# Designing a nanobody against Ribonuclease BN

Target, Ribonuclease BN from Metallosphaera tengchongensis: MLNFDNMIWNKLVVYLDLRMKGKKVSFLNLGSSLGISDKSNKLNAIVFTISENENIDLNKVIEVLSFAKTMRIEALMAIVDKYGDITYYNLEEISLHK

Starting nanobody, numbered sequentially: QVQLQESGGGLVQAGGSLRLSCAASGRTFSIFIMGWFRQAPGKEREFVAAIVWDDGFTNYADSVKGRFTISRDNAKNTVYLQMNSLKPEDTAVYYCAAKTFSSLSSGYDYWGQGTQVTVSS

Folding the sequences together gives this model.
């Protein structure tokens, strides 16, 4: 249950931060992710949320990147520290062909 | 495992409208994202629009934004492309595509056979 509580907290903290920055934000049915959209339900970005002390699950990152590429939108990672401060990163597609 | 069939193409004058339909059959419960693409003669296939099947979120190519609307009817396993304010540059074969939940690729897994749209000036 600790990871579930952290996931909910991370989503809420990032949701509020984005809303305060004037973004329209929705919860996506894709793990610990939020969507940034416009009034017409056009999706502009997917935001994967994670705690600073959490191990990154590469399968989840690949799912987010696959979704973003298929929808032709930006993918971001939001890292939340224990004080609720957020750092945003652009995600990049990782090639596993080697 | 998913079959896609487009319909609704045809000839229309510039400024007119058409509505394309794409009916999905087979393992439709596995559909995650549906999209529309188009290919004009001598050009590469280009993205037009996409919709997240369950959530209804969309995205559009810049060239069609404000003129085209993608939508879906989950009960009929059908996606639509409403095309308004058509221009001769919209002339192309339009393809429906589907991405399934099991796919880790960055693209679409299943494709329809296409429907011709011709916009005369």
């Amino acid at each position: 249950m600790l990871n579930f509580d952290n996931m909910i907290w991370n989503k809420l903290v990032v949701y509020l931060d984005l809303r305060m920055k004037g973004k329209k934000v929705s919860f996506l049915n894709l793990g610990s992710s939020l969507g940034i959209s416009d009034k017409s339900n056009k999706l502009n970005a997917i935001v994967f949320t994670i705690s600073e002390n959490e191990n990154i699950d590469l399968n989840k990152v690949i799912e987010v990147l696959s979704f973003a590429k298929t929808m032709r939108i930006e993918a971001l990672m939001a890292i939340v520290d224990k004080y609720g401060d957020i750092t945003y990163y652009n995600l990049e597609e990782i090639s596993l062909h080697k | 495992q998913v079959q896609l069939q487009e319909s609704g193409g045809g000839l229309v004058q510039a400024g007119g409208s058409l509505r394309l339909s794409c009916a999905a059959s087979g393992r439709t419960f596995s559909i995650f994202i549906m999209g529309w693409f188009r290919q004009a003669p001598g050009k590469e296939r280009e993205f037009v629009a996409a919709i997240v099947w369950d959530d209804g979120f969309t995205n559009y190519a810049d060239s069609v934004k404000g003129r085209f609307t993608i939508s879906r009817d989950n009960a009929k396993n059908t996606v639509y492309l409403q095309m308004n304010s058509l221009k001769p540059e919209d002339t192309a074969v339009y393809y429906c595509a589907a991405k399934t939940f099991s796919s880790l690729s960055s693209g679409y897994d299943y494709w329809g056979q296409g429907t011709q749209v011709t916009v005369s000036s």

Every structure and outcome here is a computed prediction, not a laboratory measurement.

## 1. F57→L

The binder's F57, in CDR2, rests against target S26, L28, S37, N41 and L43. Is F57→L a predicted upgrade?

Result: Yes, an upgrade, and this variant becomes the current lead. Leucine keeps only N41 and L43, and binder N59 loses its contacts with target K42 and I73. A smaller hydrophobe may fit more comfortably, though the contacts alone do not explain the gain.

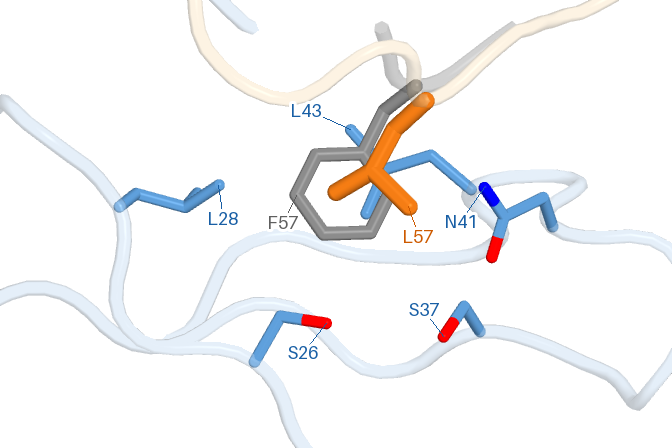
F57→L beside target S26, L28, S37, N41 and L43, with the old side chain gray, the new one orange and target residues blue. Dashes in these pictures mark polar contacts in a single prediction; the text goes by what most predictions agree on, which may be fewer bonds.

## 2. F101→L

In CDR3, F101 leans on target N29. Does predicted binding rise after F101→L?

Result: No, it stays flat, so F101 remains. Leucine makes no lasting contact with the target, suggesting that the ring's contact with this polar residue contributes little.

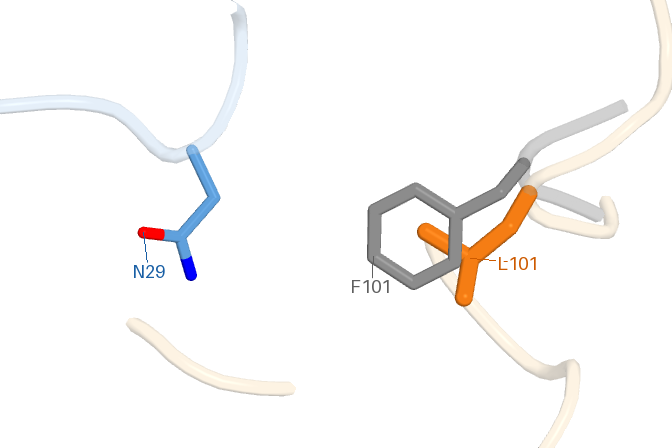
F101→L beside target N29.

## 3. Y108→N

Y108, in CDR3, packs against target T70 and hydrogen-bonds to its backbone. Could you say whether Y108→N is predicted to be favourable?

Result: No, strongly unfavourable, and it is dropped. The variant has no reliably predicted pose. Asparagine can form hydrogen bonds, but probably lacks the reach and broad surface that tyrosine offers T70.

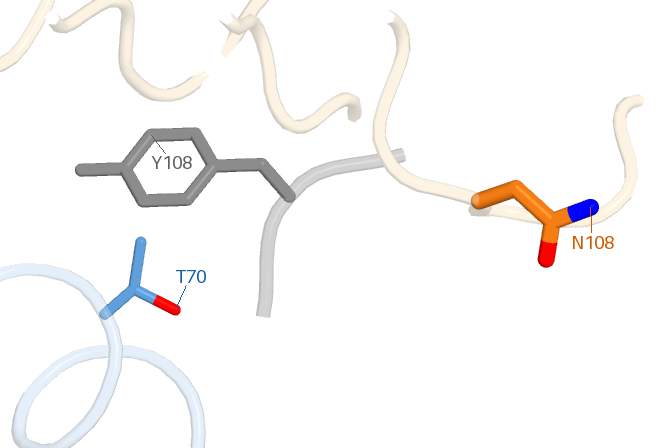
Y108→N near target T70, with the variant laid onto the earlier design's pose.

## 4. V52→I

V52, in CDR2, sits against the hydrophobic target residues F67 and M71. How would you rate the predicted effect of V52→I?

Result: Very harmful, most likely, so valine stays. Isoleucine touches the same two residues, and the contacts offer no explanation. One inference is that this spot has no room for an extra carbon.

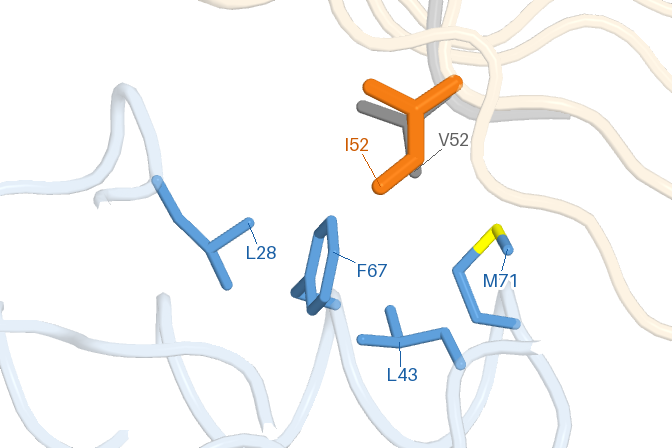
V52→I among target L28, L43, F67 and M71.

## 5. L104→M

L104, in CDR3, lies against target I62. Is L104→M a predicted upgrade?

Result: No, more of a sidegrade, and leucine stays. Methionine keeps I62 and also reaches target E63. Either hydrophobic side chain appears adequate against this part of the helix.

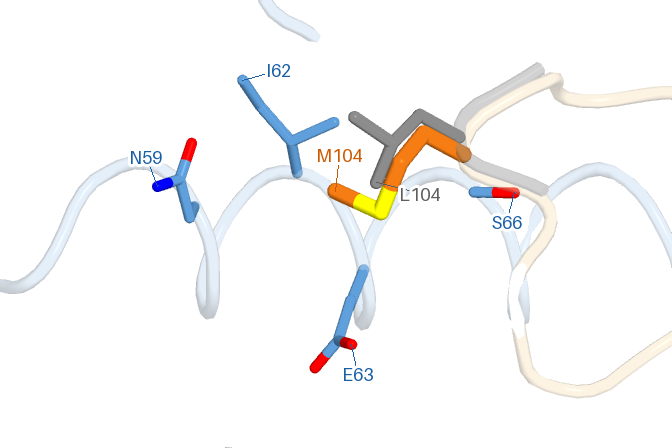
L104→M with target N59, I62, E63 and S66.

## 6. A50→S + G56→T

In CDR2, A50 packs against target M71, while G56 only grazes target N41. Does predicted binding rise after A50→S + G56→T?

Result: No, it falls sharply, and both mutations are discarded. S50 still meets M71, and T56 gains a hydrogen bond to N41. A hydroxyl may be unwelcome beside methionine, or the loop may need glycine's flexibility; this variant cannot separate the two.

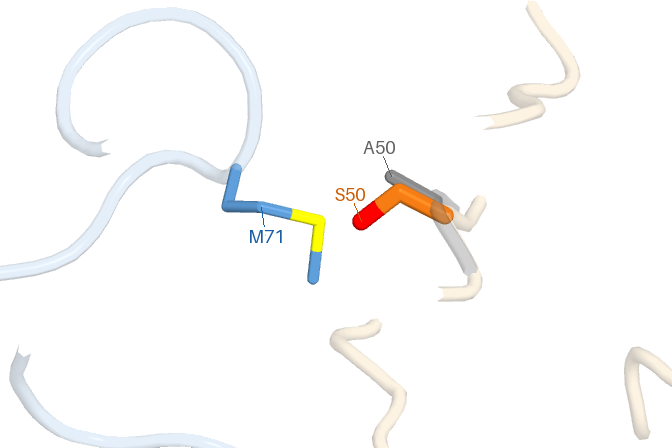
A50→S beside target M71.

## 7. K99→L

K99, in CDR3, hydrogen-bonds to target S66 and lies along target T70. Would you expect K99→L to be favourable for binding?

Result: No, the prediction is strongly unfavourable, so lysine stays. Leucine keeps T70 but cannot hydrogen-bond through its side chain. The backbone bond to S66 shifts from binder S105 to L104, and binder S106 loses target K69 and T70. A purely nonpolar side chain may suit these hydroxyl-bearing neighbours poorly.

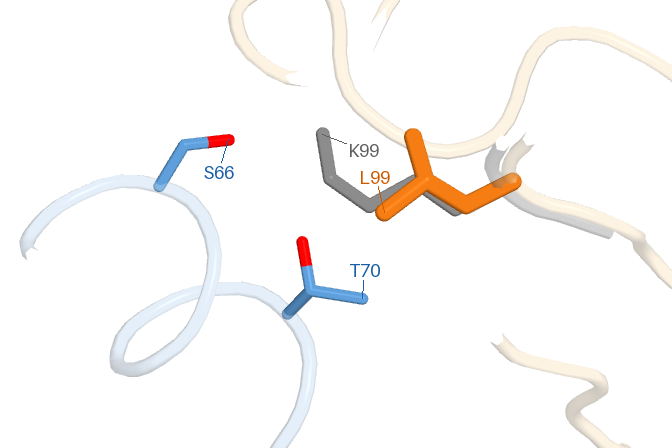
K99→L beside target S66 and T70.

## 8. F32→Y + K99→Q

F32, in CDR1, contacts target L30 and F67, while K99 engages target S66 and T70. How would you rate the predicted effect of F32→Y + K99→Q?

Result: Neutral, most likely, and neither is kept. Y32 retains only F67, Q99 just brushes its partners, and binder N59 regains target K42 and I73. CDR3's other contacts shift as they did with K99→L, so that shift alone cannot explain the earlier loss. Glutamine's polarity may be tolerated, or the other changes may compensate.

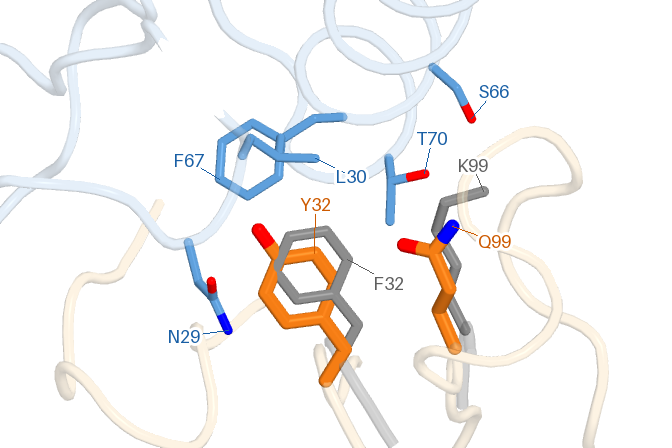
F32→Y + K99→Q with target N29, L30, S66, F67 and T70.

## 9. D54→S

D54, in CDR2, makes only glancing contact with target N29. Is D54→S a predicted upgrade?

Result: No, a sidegrade, and aspartate stays. Serine touches N29 just as lightly, so the negative charge seems to matter little here.

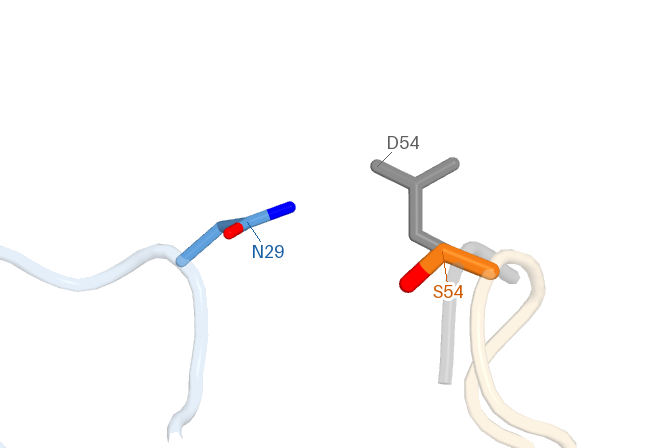
D54→S beside target N29.

## 10. D54→E

The same aspartate, at the fringe of target N29, now gains a carbon while keeping its charge. Does predicted binding rise after D54→E?

Result: No, it stays flat, and the current lead stands. Glutamate finds no stable partner on the target. Together with serine, it suggests a tolerant position at the edge of the interface.

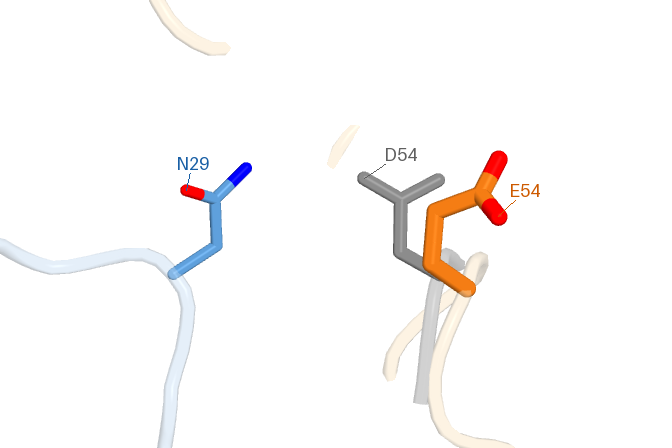
D54→E near target N29.

## 11. N59→Y

The binder's N59, in CDR2, hydrogen-bonds to the backbone of target M71 and R72. Could you say whether N59→Y is predicted to be favourable?

Result: No, highly unfavourable, and it is set aside. No dependable pose emerges. A compact amide suits close bonding to a backbone, and a bulky ring probably cannot reproduce that geometry.

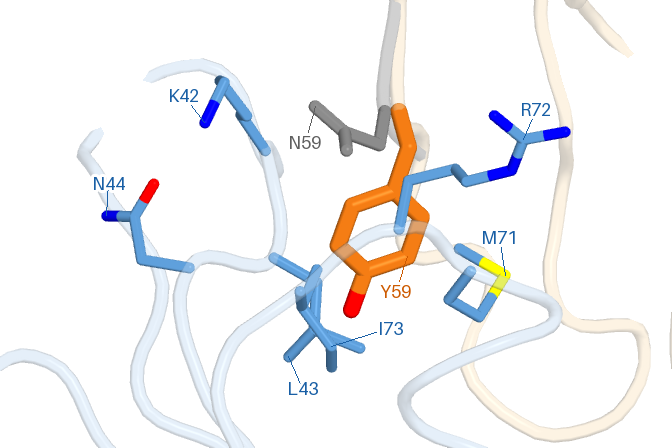
N59→Y near target K42, L43, N44, M71, R72 and I73, with the variant laid onto the earlier design's pose.

## 12. S106→D

S106, in CDR3, packs against target K69, and its backbone hydrogen-bonds to target T70. How would you rate the predicted effect of S106→D?

Result: Beneficial, most likely, and the current lead now carries F57→L + S106→D. Aspartate keeps both contacts and adds a backbone-to-backbone bond with T70. Its negative charge may complement K69, although no salt bridge appears here and the like-charged target E93 is close.

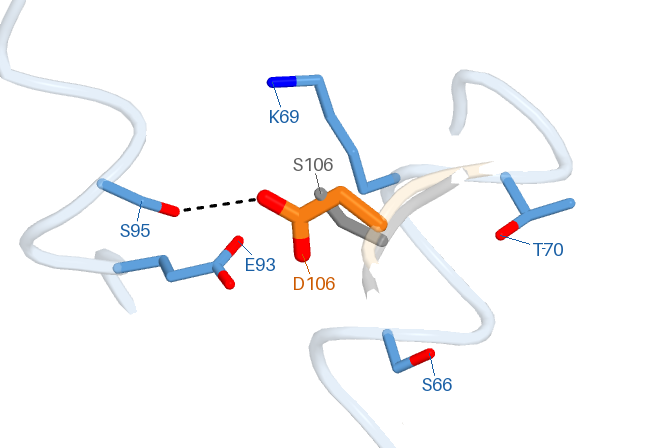
S106→D with target S66, K69, T70, E93 and S95.

## 13. F32→I

Back in CDR1, F32 rests on target L30 and F67. Is F32→I a predicted upgrade?

Result: No, another sidegrade, and it is not kept. Isoleucine loses L30 and scarcely reaches F67. Binder D54 gains a hydrogen bond to target N29, while D106 loses its added backbone bond. The aromatic ring appears dispensable.

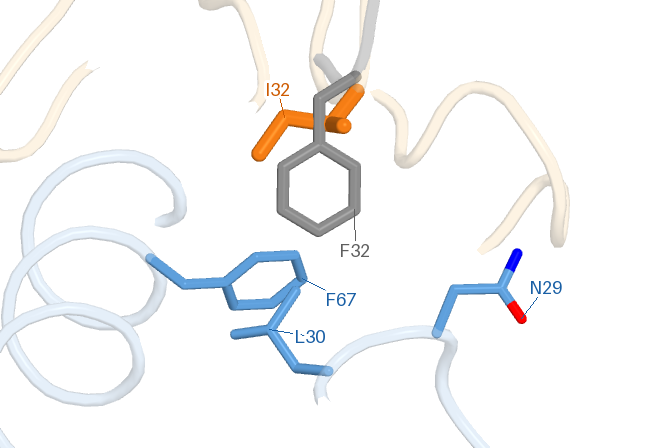
F32→I with target N29, L30 and F67.

## 14. V52→F + K99→Y

V52 sits against target F67 and M71, and K99 meets target S66 and T70. Does predicted binding rise after V52→F + K99→Y?

Result: No, it falls steeply, and both are dropped. F52 adds target L28, and Y99 preserves the bond to S66, but binder F32 loses target L30 and F67, among other shifts. Crowding at position 52 would agree with the isoleucine result, though tyrosine could also be responsible.

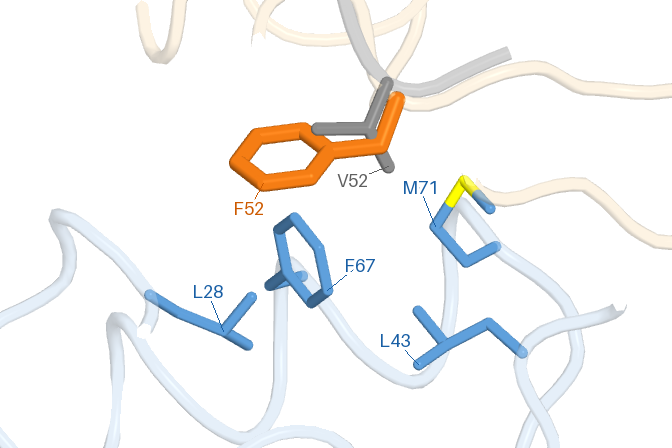
V52→F among target L28, L43, F67 and M71.

## 15. N59→S + S105→Y

Binder N59 bonds to the backbone of target M71 and R72, while the backbone of S105, in CDR3, bonds to target S66. Would you expect N59→S + S105→Y to be favourable?

Result: No, the prediction is strongly unfavourable, and neither carries forward. S59 holds M71 but loses R72, Y105 only skims S66, and binder D106 loses target K69 and T70. Serine may be too short, or tyrosine may displace CDR3, or both.

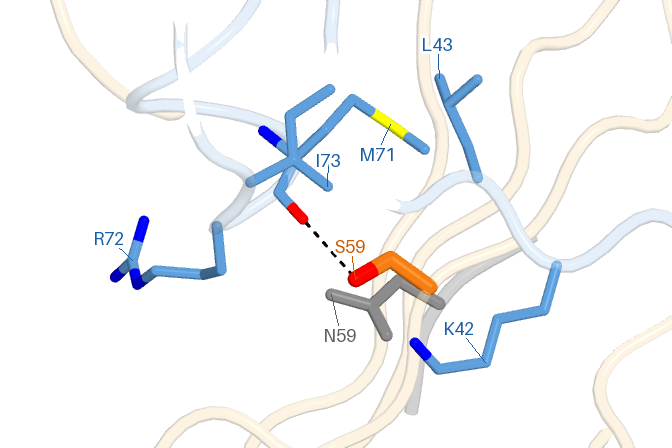
N59→S with target K42, L43, M71, R72 and I73.

## 16. S102→R

S102, in CDR3, has no consistent contact with the target. How would you rate the predicted effect of S102→R?

Result: Neutral, most likely, so serine stays. Arginine approaches target E63, probably too loosely for the opposite charges to help. Binder D106 trades its added backbone bond for a salt bridge to target K69, with no net gain.

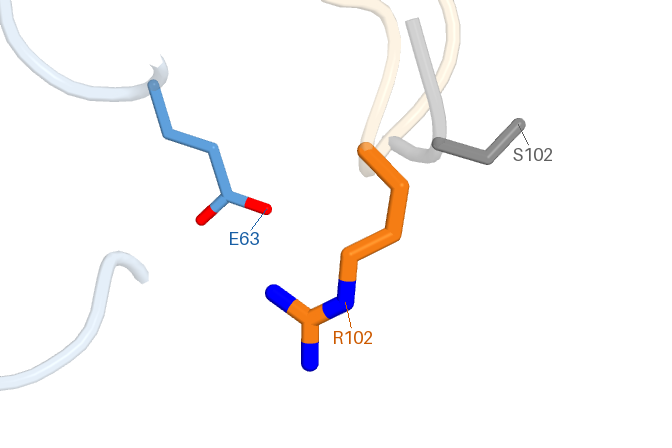
S102→R near target E63.

## 17. F32→L + D55→E

F32 packs against target L30 and F67, while D55, in CDR2, lightly touches target F27, L28 and N29. Is F32→L + D55→E a predicted upgrade?

Result: Yes, an upgrade, and both join the current lead. L32 keeps F67 alone. The longer E55 packs against L28 and hydrogen-bonds to the backbone of N29, and binder D54 also bonds to N29. A closer fit along this target loop is plausible, but neither mutation can be credited alone.

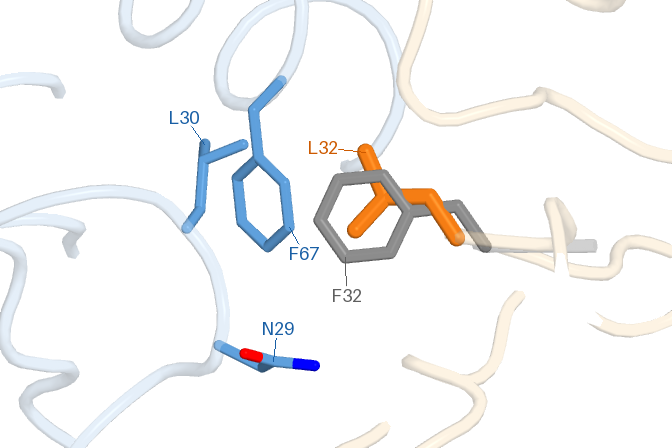
F32→L with target N29, L30 and F67.

## 18. E55→K

E55 lies against target L28 and bonds to the backbone of target N29. Does predicted binding rise when E55→K reverses its charge?

Result: No, it stays flat, and glutamate remains. Lysine gives up both contacts and merely brushes target F27. Glutamate's contacts therefore seem optional, and are unlikely to explain the previous gain by themselves.

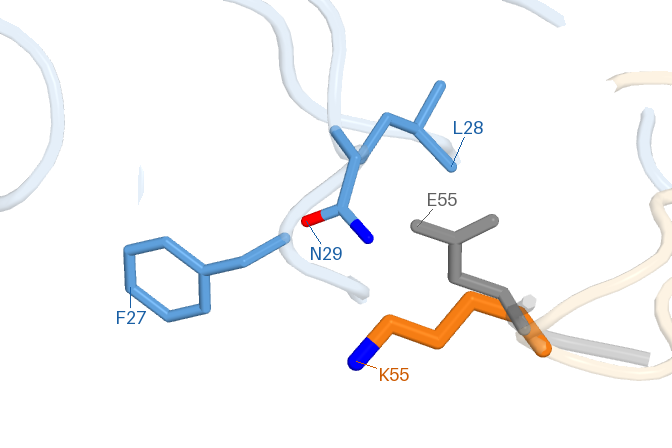
E55→K with target F27, L28 and N29.

## What this target wants from a binder

The best design carries F32→L + D55→E + F57→L + S106→D. It has a confidently modelled interface and is predicted to bind far better than the starting nanobody.

Final sequence: QVQLQESGGGLVQAGGSLRLSCAASGRTFSILIMGWFRQAPGKEREFVAAIVWDEGLTNYADSVKGRFTISRDNAKNTVYLQMNSLKPEDTAVYYCAAKTFSSLSDGYDYWGQGTQVTVSS

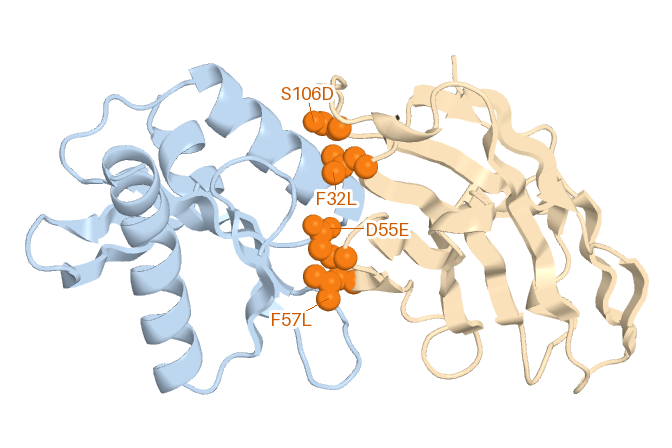
The final complex, with the target pale blue, the binder pale orange and side chains that differ from the start as orange spheres.

The predictions favor compact hydrophobic side chains against target F67 and M71, supplied by binder L32, I33, A50 and V52. Position 32 accepts several shapes, whereas both variants that enlarge V52 fare much worse. I33 is untested, and A50 changes only as part of a pair.

Along the target's loops, they favor leucine over phenylalanine at binder position 57, beside T58 and its backbone bonds to target N41 and L43. Asparagine is preferred at binder position 59, where it reaches the backbone of target M71 and R72.

Against target S66, K69 and T70, they favor tyrosine at binder position 108, aspartate at 106 and a long polar side chain at 99. Binder positions 54, 55, 101, 102 and 104 tolerate the substitutions tried, with little predicted change when altered singly.

The changes to avoid, by these predictions, are extra bulk at binder positions 52 or 59, leucine at 99 and a short replacement for Y108. Additional contacts alone are a poor guide: predicted binding can improve as contacts disappear and fall as a new hydrogen bond forms.